Reading a nanobody interface with cystatin-A

The starting design was a nanobody (VHH) modelled against cystatin-A from Lates. Structures were computed rather than measured, as was every verdict on whether a change strengthened, weakened or maintained binding.

Target sequence: MSGFSPEKLADENVQRICDQAKAEVEKTTSKTYEEFTAVKYKEQSGAGQTFIIKVRVDNWIHLSVYKNPSGKIMLNGVQQDKNKPDSIEPF

Starting nanobody: QVQLQESGGGSVQAGGSLTLSCAASGYTSSISLTGWFRQAPGKENEGVAAIFKRDGETTYADSVKGRFTISRDNAKDTVYLRMNSLKPEDTAIYYCASLVYDRSSGTFRMYWGQGTQVTVSS

A model of the two together, with the target as the first chain:
């Protein structure tokens, strides 16, 4: 049974994943973000990789992003109106 | 371009303290976030702490919360990592890194310092 990793600080790779998802996030939330910085994440590996990412915008949001084995990014969901201390939970 | 220079590494006994410095130069106004990563022998590189340029908001790895404090001096374009209650497990090369937004491409790039060794002996 696969589980998610402990929380880690985001690095350049995770920020790149966020950058690739940004347009779809903006479409989903009907917002345009100036700040869009990944801060922490959890990941789960399987056939591809699932990332749950805490992102600093005007406030805080959490993203669920899937990266398939070929490297294509798919946005699974967005949780808006999060707070800084909110734990990253799978969704 | 952004250039980063670390300093303040060294050897201390367990329970001791060190403060690392990271001086930034170049296009420092484009920095979104500056942080510290570390790599111990045989381990993966891990994020330790980071601070936002905009408002000084901070974040920490769970393993260092309560012991390490990241801070900044924007007039000097310098970020500090005060490390208290050091443990042998904190032994690593510590790297300063800045996340820089490139408005022309709409993407972020990370710039890295050269690293500074911290050794904690029992």
């Amino acid at each position: 049974m696969s589980g998610f990793s402990p929380e880690k600080l985001a690095d350049e790779n995770v920020q790149r994943i966020c950058d690739q998802a940004k347009a779809e996030v903006e479409k989903t939330t009907s917002k345009t973000y100036e700040e869009f910085t990944a801060v922490k994440y959890k990941e789960q590996s399987g056939a591809g990789q699932t990332f749950i990412i805490k992102v600093r915008v005007d406030n805080w949001i959490h993203l669920s992003v899937y990266k398939n084995p070929s490297g294509k990014i798919m946005l699974n969901g967005v949780q808006q109106d999060k707070n800084k201390p909110d734990s990253i939970e799978p969704f | 371009q952004v250039q980063l220079q670390e300093s303040g590494g060294g050897s201390v006994q367990a329970g001791g303290s060190l403060t690392l410095s990271c001086a930034a130069s170049g296009y420092t106004s484009s920095i979104s976030l500056t942080g510290w990563f570390r790599q111990a022998p045989g381990k993966e590189n891990e994020g330790v702490a980071a601070i936002f340029k905009r408002d000084g908001e901070t974040t920490y790895a769970d393993s260092v919360k309560g012991r390490f404090t990241i801070s900044r001096d924007n007039a000097k374009d310098t970020v500090y990592l005060r490390m208290n209650s050091l443990k042998p497990e904190d032994t690593a090369i510590y790297y300063c890194a800045s996340l820089v937004y490139d408005r022309s491409s709409g993407t972020f790039r990370m710039y890295w310092g050269q690293g500074t060794q911290v050794t904690v002996s029992s």

Numbering runs sequentially along each chain and follows no antibody scheme. The binder's CDR3 lay along a target helix, with Met110 against Asp11 and Glu12, and Leu99 and Phe108 against Gln15. CDR1 and CDR2 met the neighbouring strands and loops, where binder Phe52 covered target Thr37 and Val39, and binder Asp55 paired with target Arg56. Each mutant was compared with the parent sequence, the best design up to that point.

The first mutant, M110Y in CDR3, was expected to enhance affinity greatly. Tyrosine rested against target Asp11 and Glu12 just as methionine had, so the contacts alone did not explain the gain. A broad, rigid ring may have covered this polar patch better than a flexible chain. The change was carried forward.

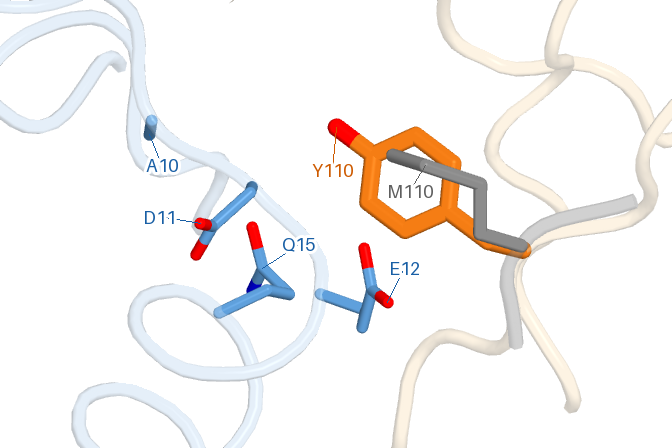
M110Y beside target Asp11 and Glu12, with the old side chain gray, the new one orange and target residues blue. Dashes in these pictures mark polar contacts in a single prediction; some don't hold up in repeat predictions, and the text doesn't count them.

With L33S, F52W, Y101P and F108L together, computed binding went down sharply. The complex could no longer be modelled reliably. Binder Phe52 and Phe108 had both made extensive contacts, but no single change could be blamed.

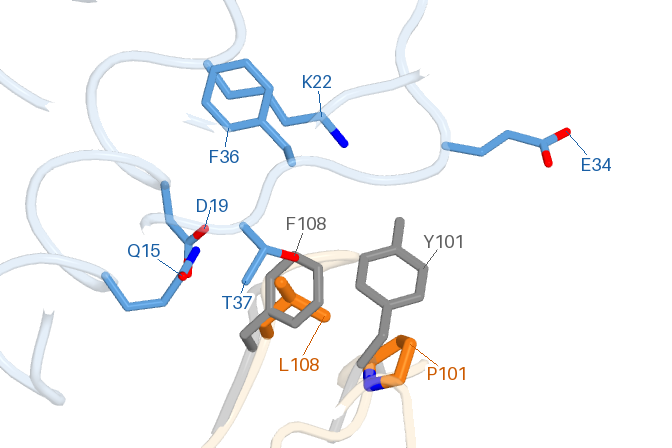
F108L and Y101P with target Gln15, Lys22, Glu34 and Phe36.

R54Y, in CDR2, was predicted to be harmful. The arginine had sat near the like charge of target Arg56, and tyrosine removed that pairing but found no lasting contact of its own. The contacts left the loss unexplained.

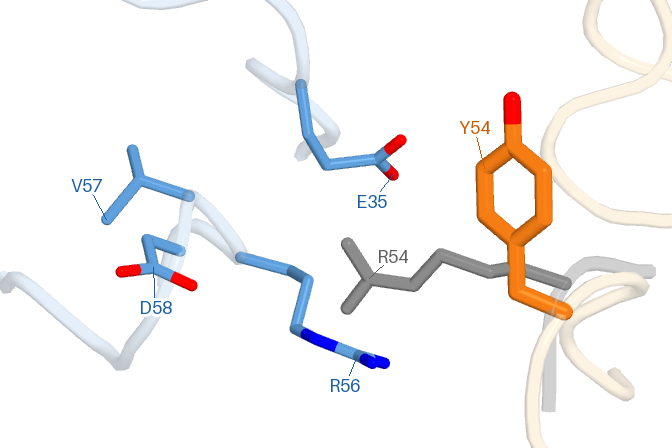
R54Y near target Glu35 and Arg56.

Y110S was expected to hurt badly. Serine hydrogen-bonded to target Glu12 but no longer reached Asp11, while binder Thr59 and Leu99 lost their packing on target Leu9 and Thr37, respectively. One hydrogen bond apparently could not replace the ring's coverage.

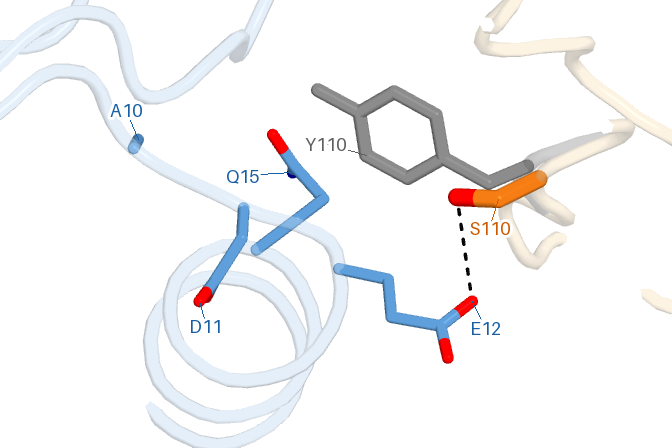
Y110S beside target Asp11 and Glu12.

F108Y, in CDR3, was computed to be favorable. Tyrosine retained the packing on target Gln15 and Phe36 and the backbone hydrogen bond to Asp19. It also bonded to the backbone of Phe36, presumably through the added hydroxyl, gaining a polar anchor without giving up the ring. The parent sequence now carried Tyr108 and Tyr110.

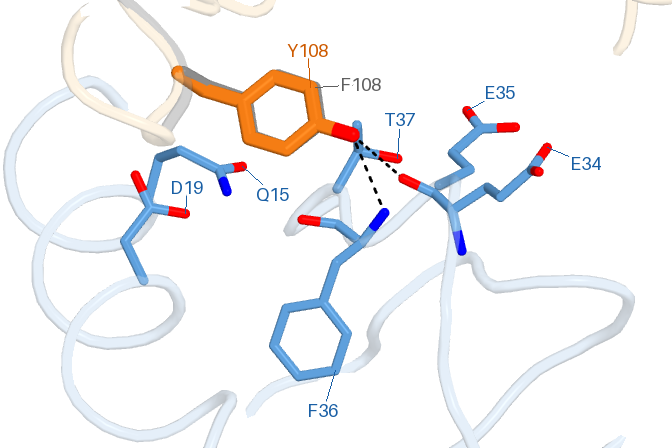
F108Y with target Gln15, Asp19 and Phe36.

The combination of S32N, D55I, T59Q and Y108Q was expected to reduce affinity greatly. Binder Asn32 bonded to target Thr37 instead of Glu35, and Gln59 traded target Leu9 for Lys40. Ile55 could not form the salt bridge to target Arg56, while Gln108 kept the bond to the Phe36 backbone but lost the Phe36 packing and the Asp19 bond. Any of these could have contributed.

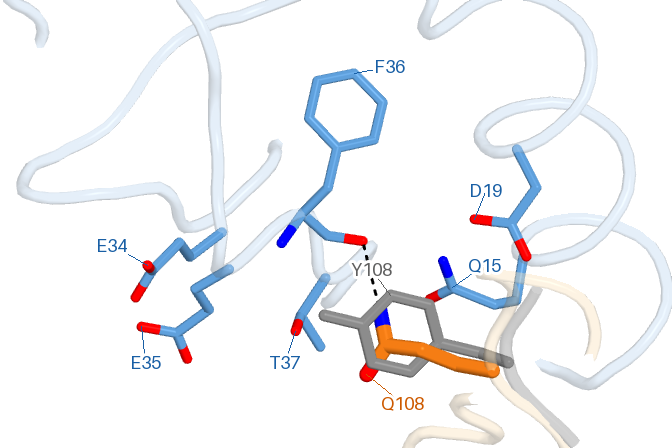
Y108Q with target Gln15, Asp19 and Phe36.

Y101R, in CDR3, was predicted to be harmless, leaving binding about level. Where tyrosine had made no consistent contact, arginine formed a salt bridge and a hydrogen bond to the backbone of target Glu34. It also approached target Lys22, whose positive charge may have offset that attraction. The parent sequence stayed the same.

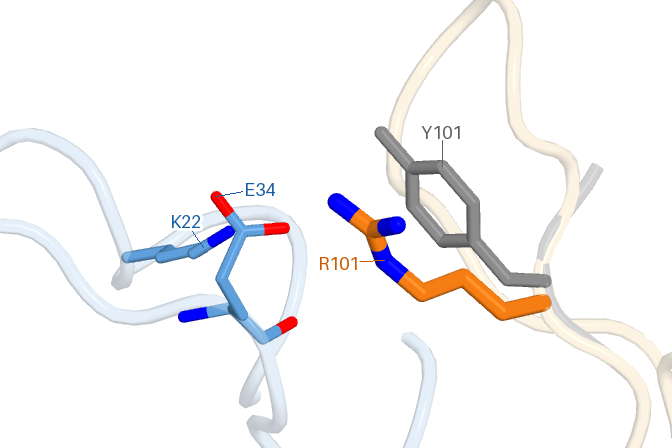
Y101R with target Lys22 and Glu34.

Computed binding went down steeply for the mutant carrying S32D, L99I, Y108R and Y110P. No dependable binding arrangement emerged. Removing both tyrosines from the helix was a plausible cause, though the four changes were not separated.

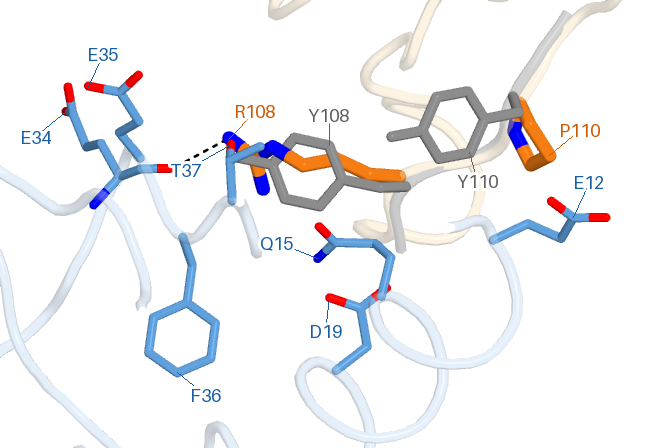
Y108R and Y110P with target Glu12, Gln15, Asp19 and Phe36.

E57W, in CDR2, was computed to be roughly neutral. Glutamate had formed a salt bridge with target Lys84, whereas tryptophan lay against Val39, Trp60 and Lys84, and binder Thr59 gained a hydrogen bond to target Lys40. The new contacts seemed to balance the lost charge pair, and the change was not kept.

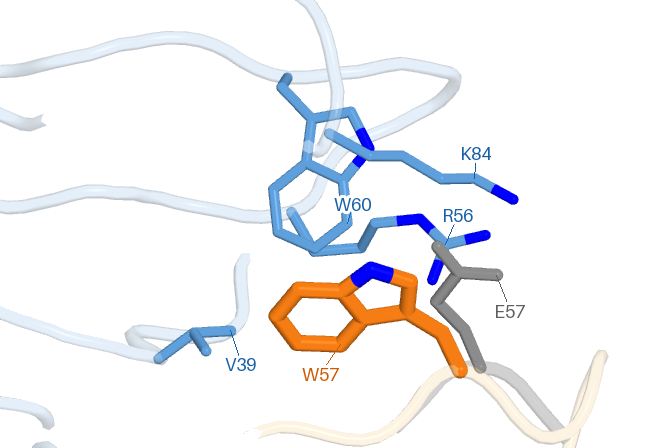
E57W among target Val39, Trp60 and Lys84.

Also in CDR2, D55F was expected to hurt. Aspartate had paired with target Arg56, which phenylalanine only grazed. Binder Glu57 picked up a salt bridge to Arg56, but binder Phe52 and Arg54 both lost contact with target Glu35. This suggested that Asp55 helped position the loop as well as supplying charge.

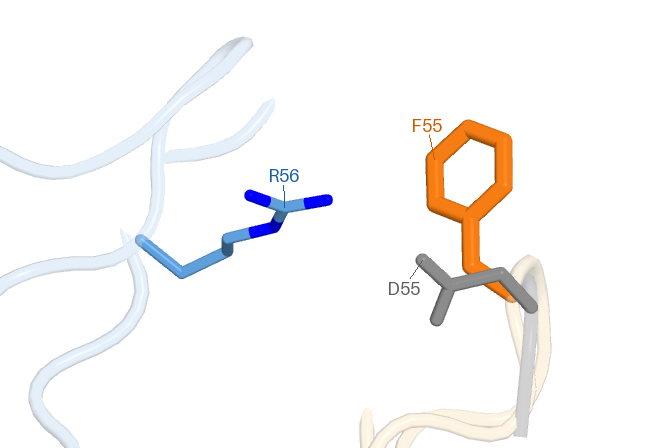
D55F beside target Arg56.

Y108W was computed to be unfavorable. Tryptophan held on to target Gln15 and Asp19 but lost both the packing and the hydrogen bond at Phe36. The larger ring, which has no hydroxyl, probably fitted poorly between helix and strand.

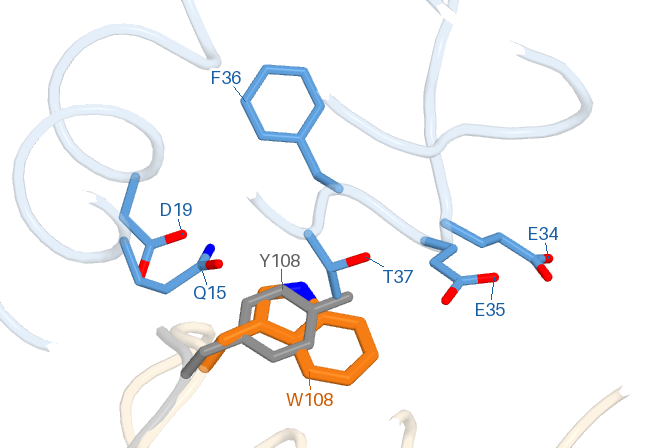
Y108W with target Gln15, Asp19 and Phe36.

For T107N, in CDR3, computed binding hardly moved. Threonine had leaned on target Asp19 and asparagine only brushed it, so this contact probably contributed little. Thr107 was retained.

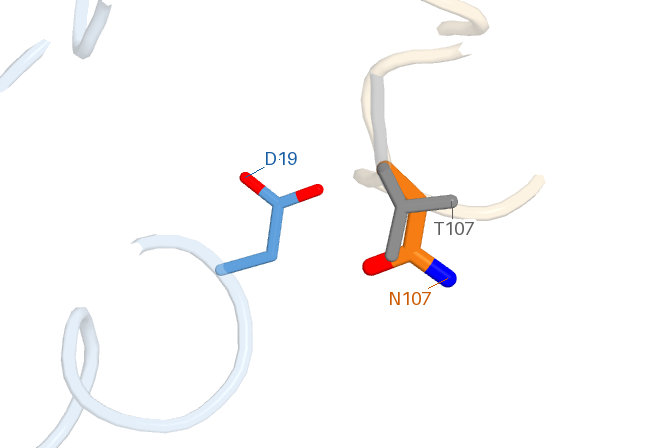
T107N beside target Asp19.

D55Y was expected to reduce affinity. The salt bridge to target Arg56 disappeared, and tyrosine made no stable contact in its place. Again binder Glu57 paired with Arg56 while binder Phe52 left target Glu35. A hydroxyl on a ring was apparently no substitute for a short acidic side chain.

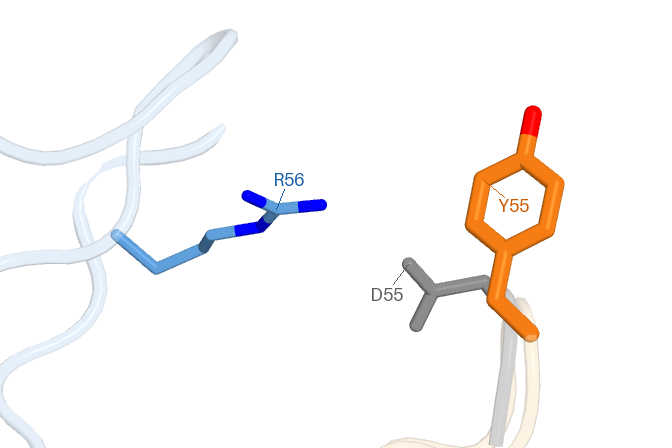
D55Y beside target Arg56.

Together, F52L, R54S, Y101R and D102N were predicted to be helpful, and all four entered the parent sequence. Binder Leu52 sat against target Arg56 and Trp60, giving up the contacts phenylalanine had made with Glu35, Thr37 and Val39. Ser54 shed the repulsion from target Arg56, along with a salt bridge to Glu35 and a bond to the Val57 backbone. Arg101 again engaged target Glu34, and position 102 still had no persistent partner. Relief of charge repulsion may have contributed, but R54Y had removed it too, and Y101R alone had been neutral, so the credit belonged to the set.

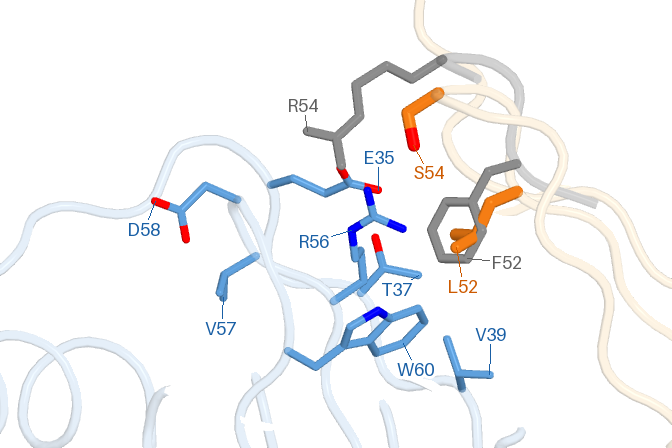
F52L and R54S with target Glu35, Arg56 and Trp60.

The mutant combining L52F, S54R, T58P and L99A was expected to leave affinity about the same, and was not adopted. Binder Phe52 and Arg54 recovered their earlier contacts, including the repulsive one. Pro58 preserved the backbone hydrogen bond to target Lys84, while Ala99 lost leucine's packing on target Gln15 and Thr37. Gains and losses may have cancelled, and a contact-rich CDR2 did not guarantee a better prediction.

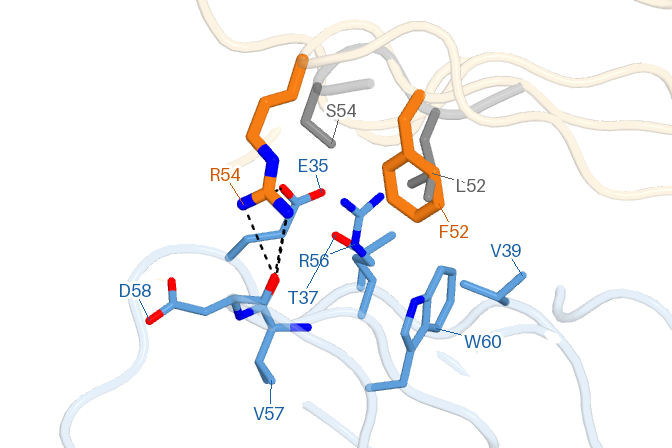
L52F and S54R with target Glu35, Thr37, Val39 and Arg56.

Y110L was computed to be strongly unfavorable. Like serine, leucine touched target Glu12 but not Asp11, and binder Thr59, Leu99 and Arg101 each lost a contact. Greasiness alone seemed insufficient, since methionine and tyrosine had both spanned the two acidic residues.

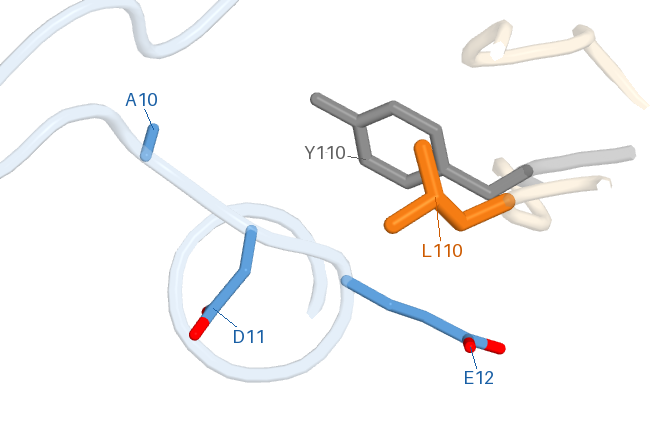
Y110L beside target Asp11 and Glu12.

L33Y, in CDR1, was predicted to be very harmful. Both leucine and tyrosine lay against target Thr37, so the contacts offered no explanation. The bulkier ring may have crowded the interface or the binder's own loops.

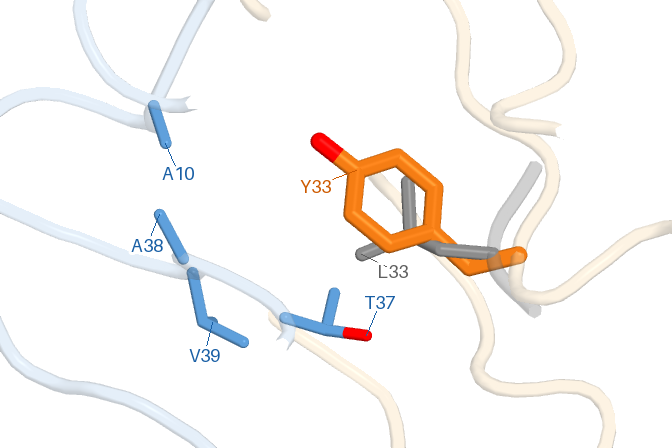
L33Y near target Thr37 and Val39.

The best design overall carried F52L, R54S, Y101R, D102N, F108Y and M110Y. Its interface was modelled with confidence, and its predicted binding was far better than that of the starting design.

Final nanobody: QVQLQESGGGSVQAGGSLTLSCAASGYTSSISLTGWFRQAPGKENEGVAAILKSDGETTYADSVKGRFTISRDNAKDTVYLRMNSLKPEDTAIYYCASLVRNRSSGTYRYYWGQGTQVTVSS

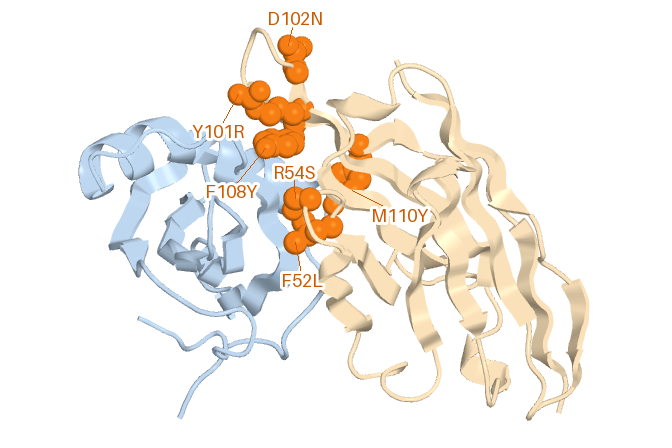
The final complex, with the target pale blue, the binder pale orange and side chains that differ from the start as orange spheres.

For this target, the predictions favored two CDR3 tyrosines: Tyr110 spanning target Asp11 and Glu12, and Tyr108 packing on target Gln15 and Phe36 while bonding to the Phe36 backbone. They also favored a short acidic side chain at binder position 55, facing target Arg56, and leucine over tyrosine at position 33, against target Thr37. Binder positions 57, 101 and 107 tolerated the substitutions tried, while Leu52 and Ser54 were supported only as part of a group. The changes to avoid, by these predictions, were serine or leucine at 110, tryptophan at 108, aromatic rings at 55, and tyrosine at 33 or 54.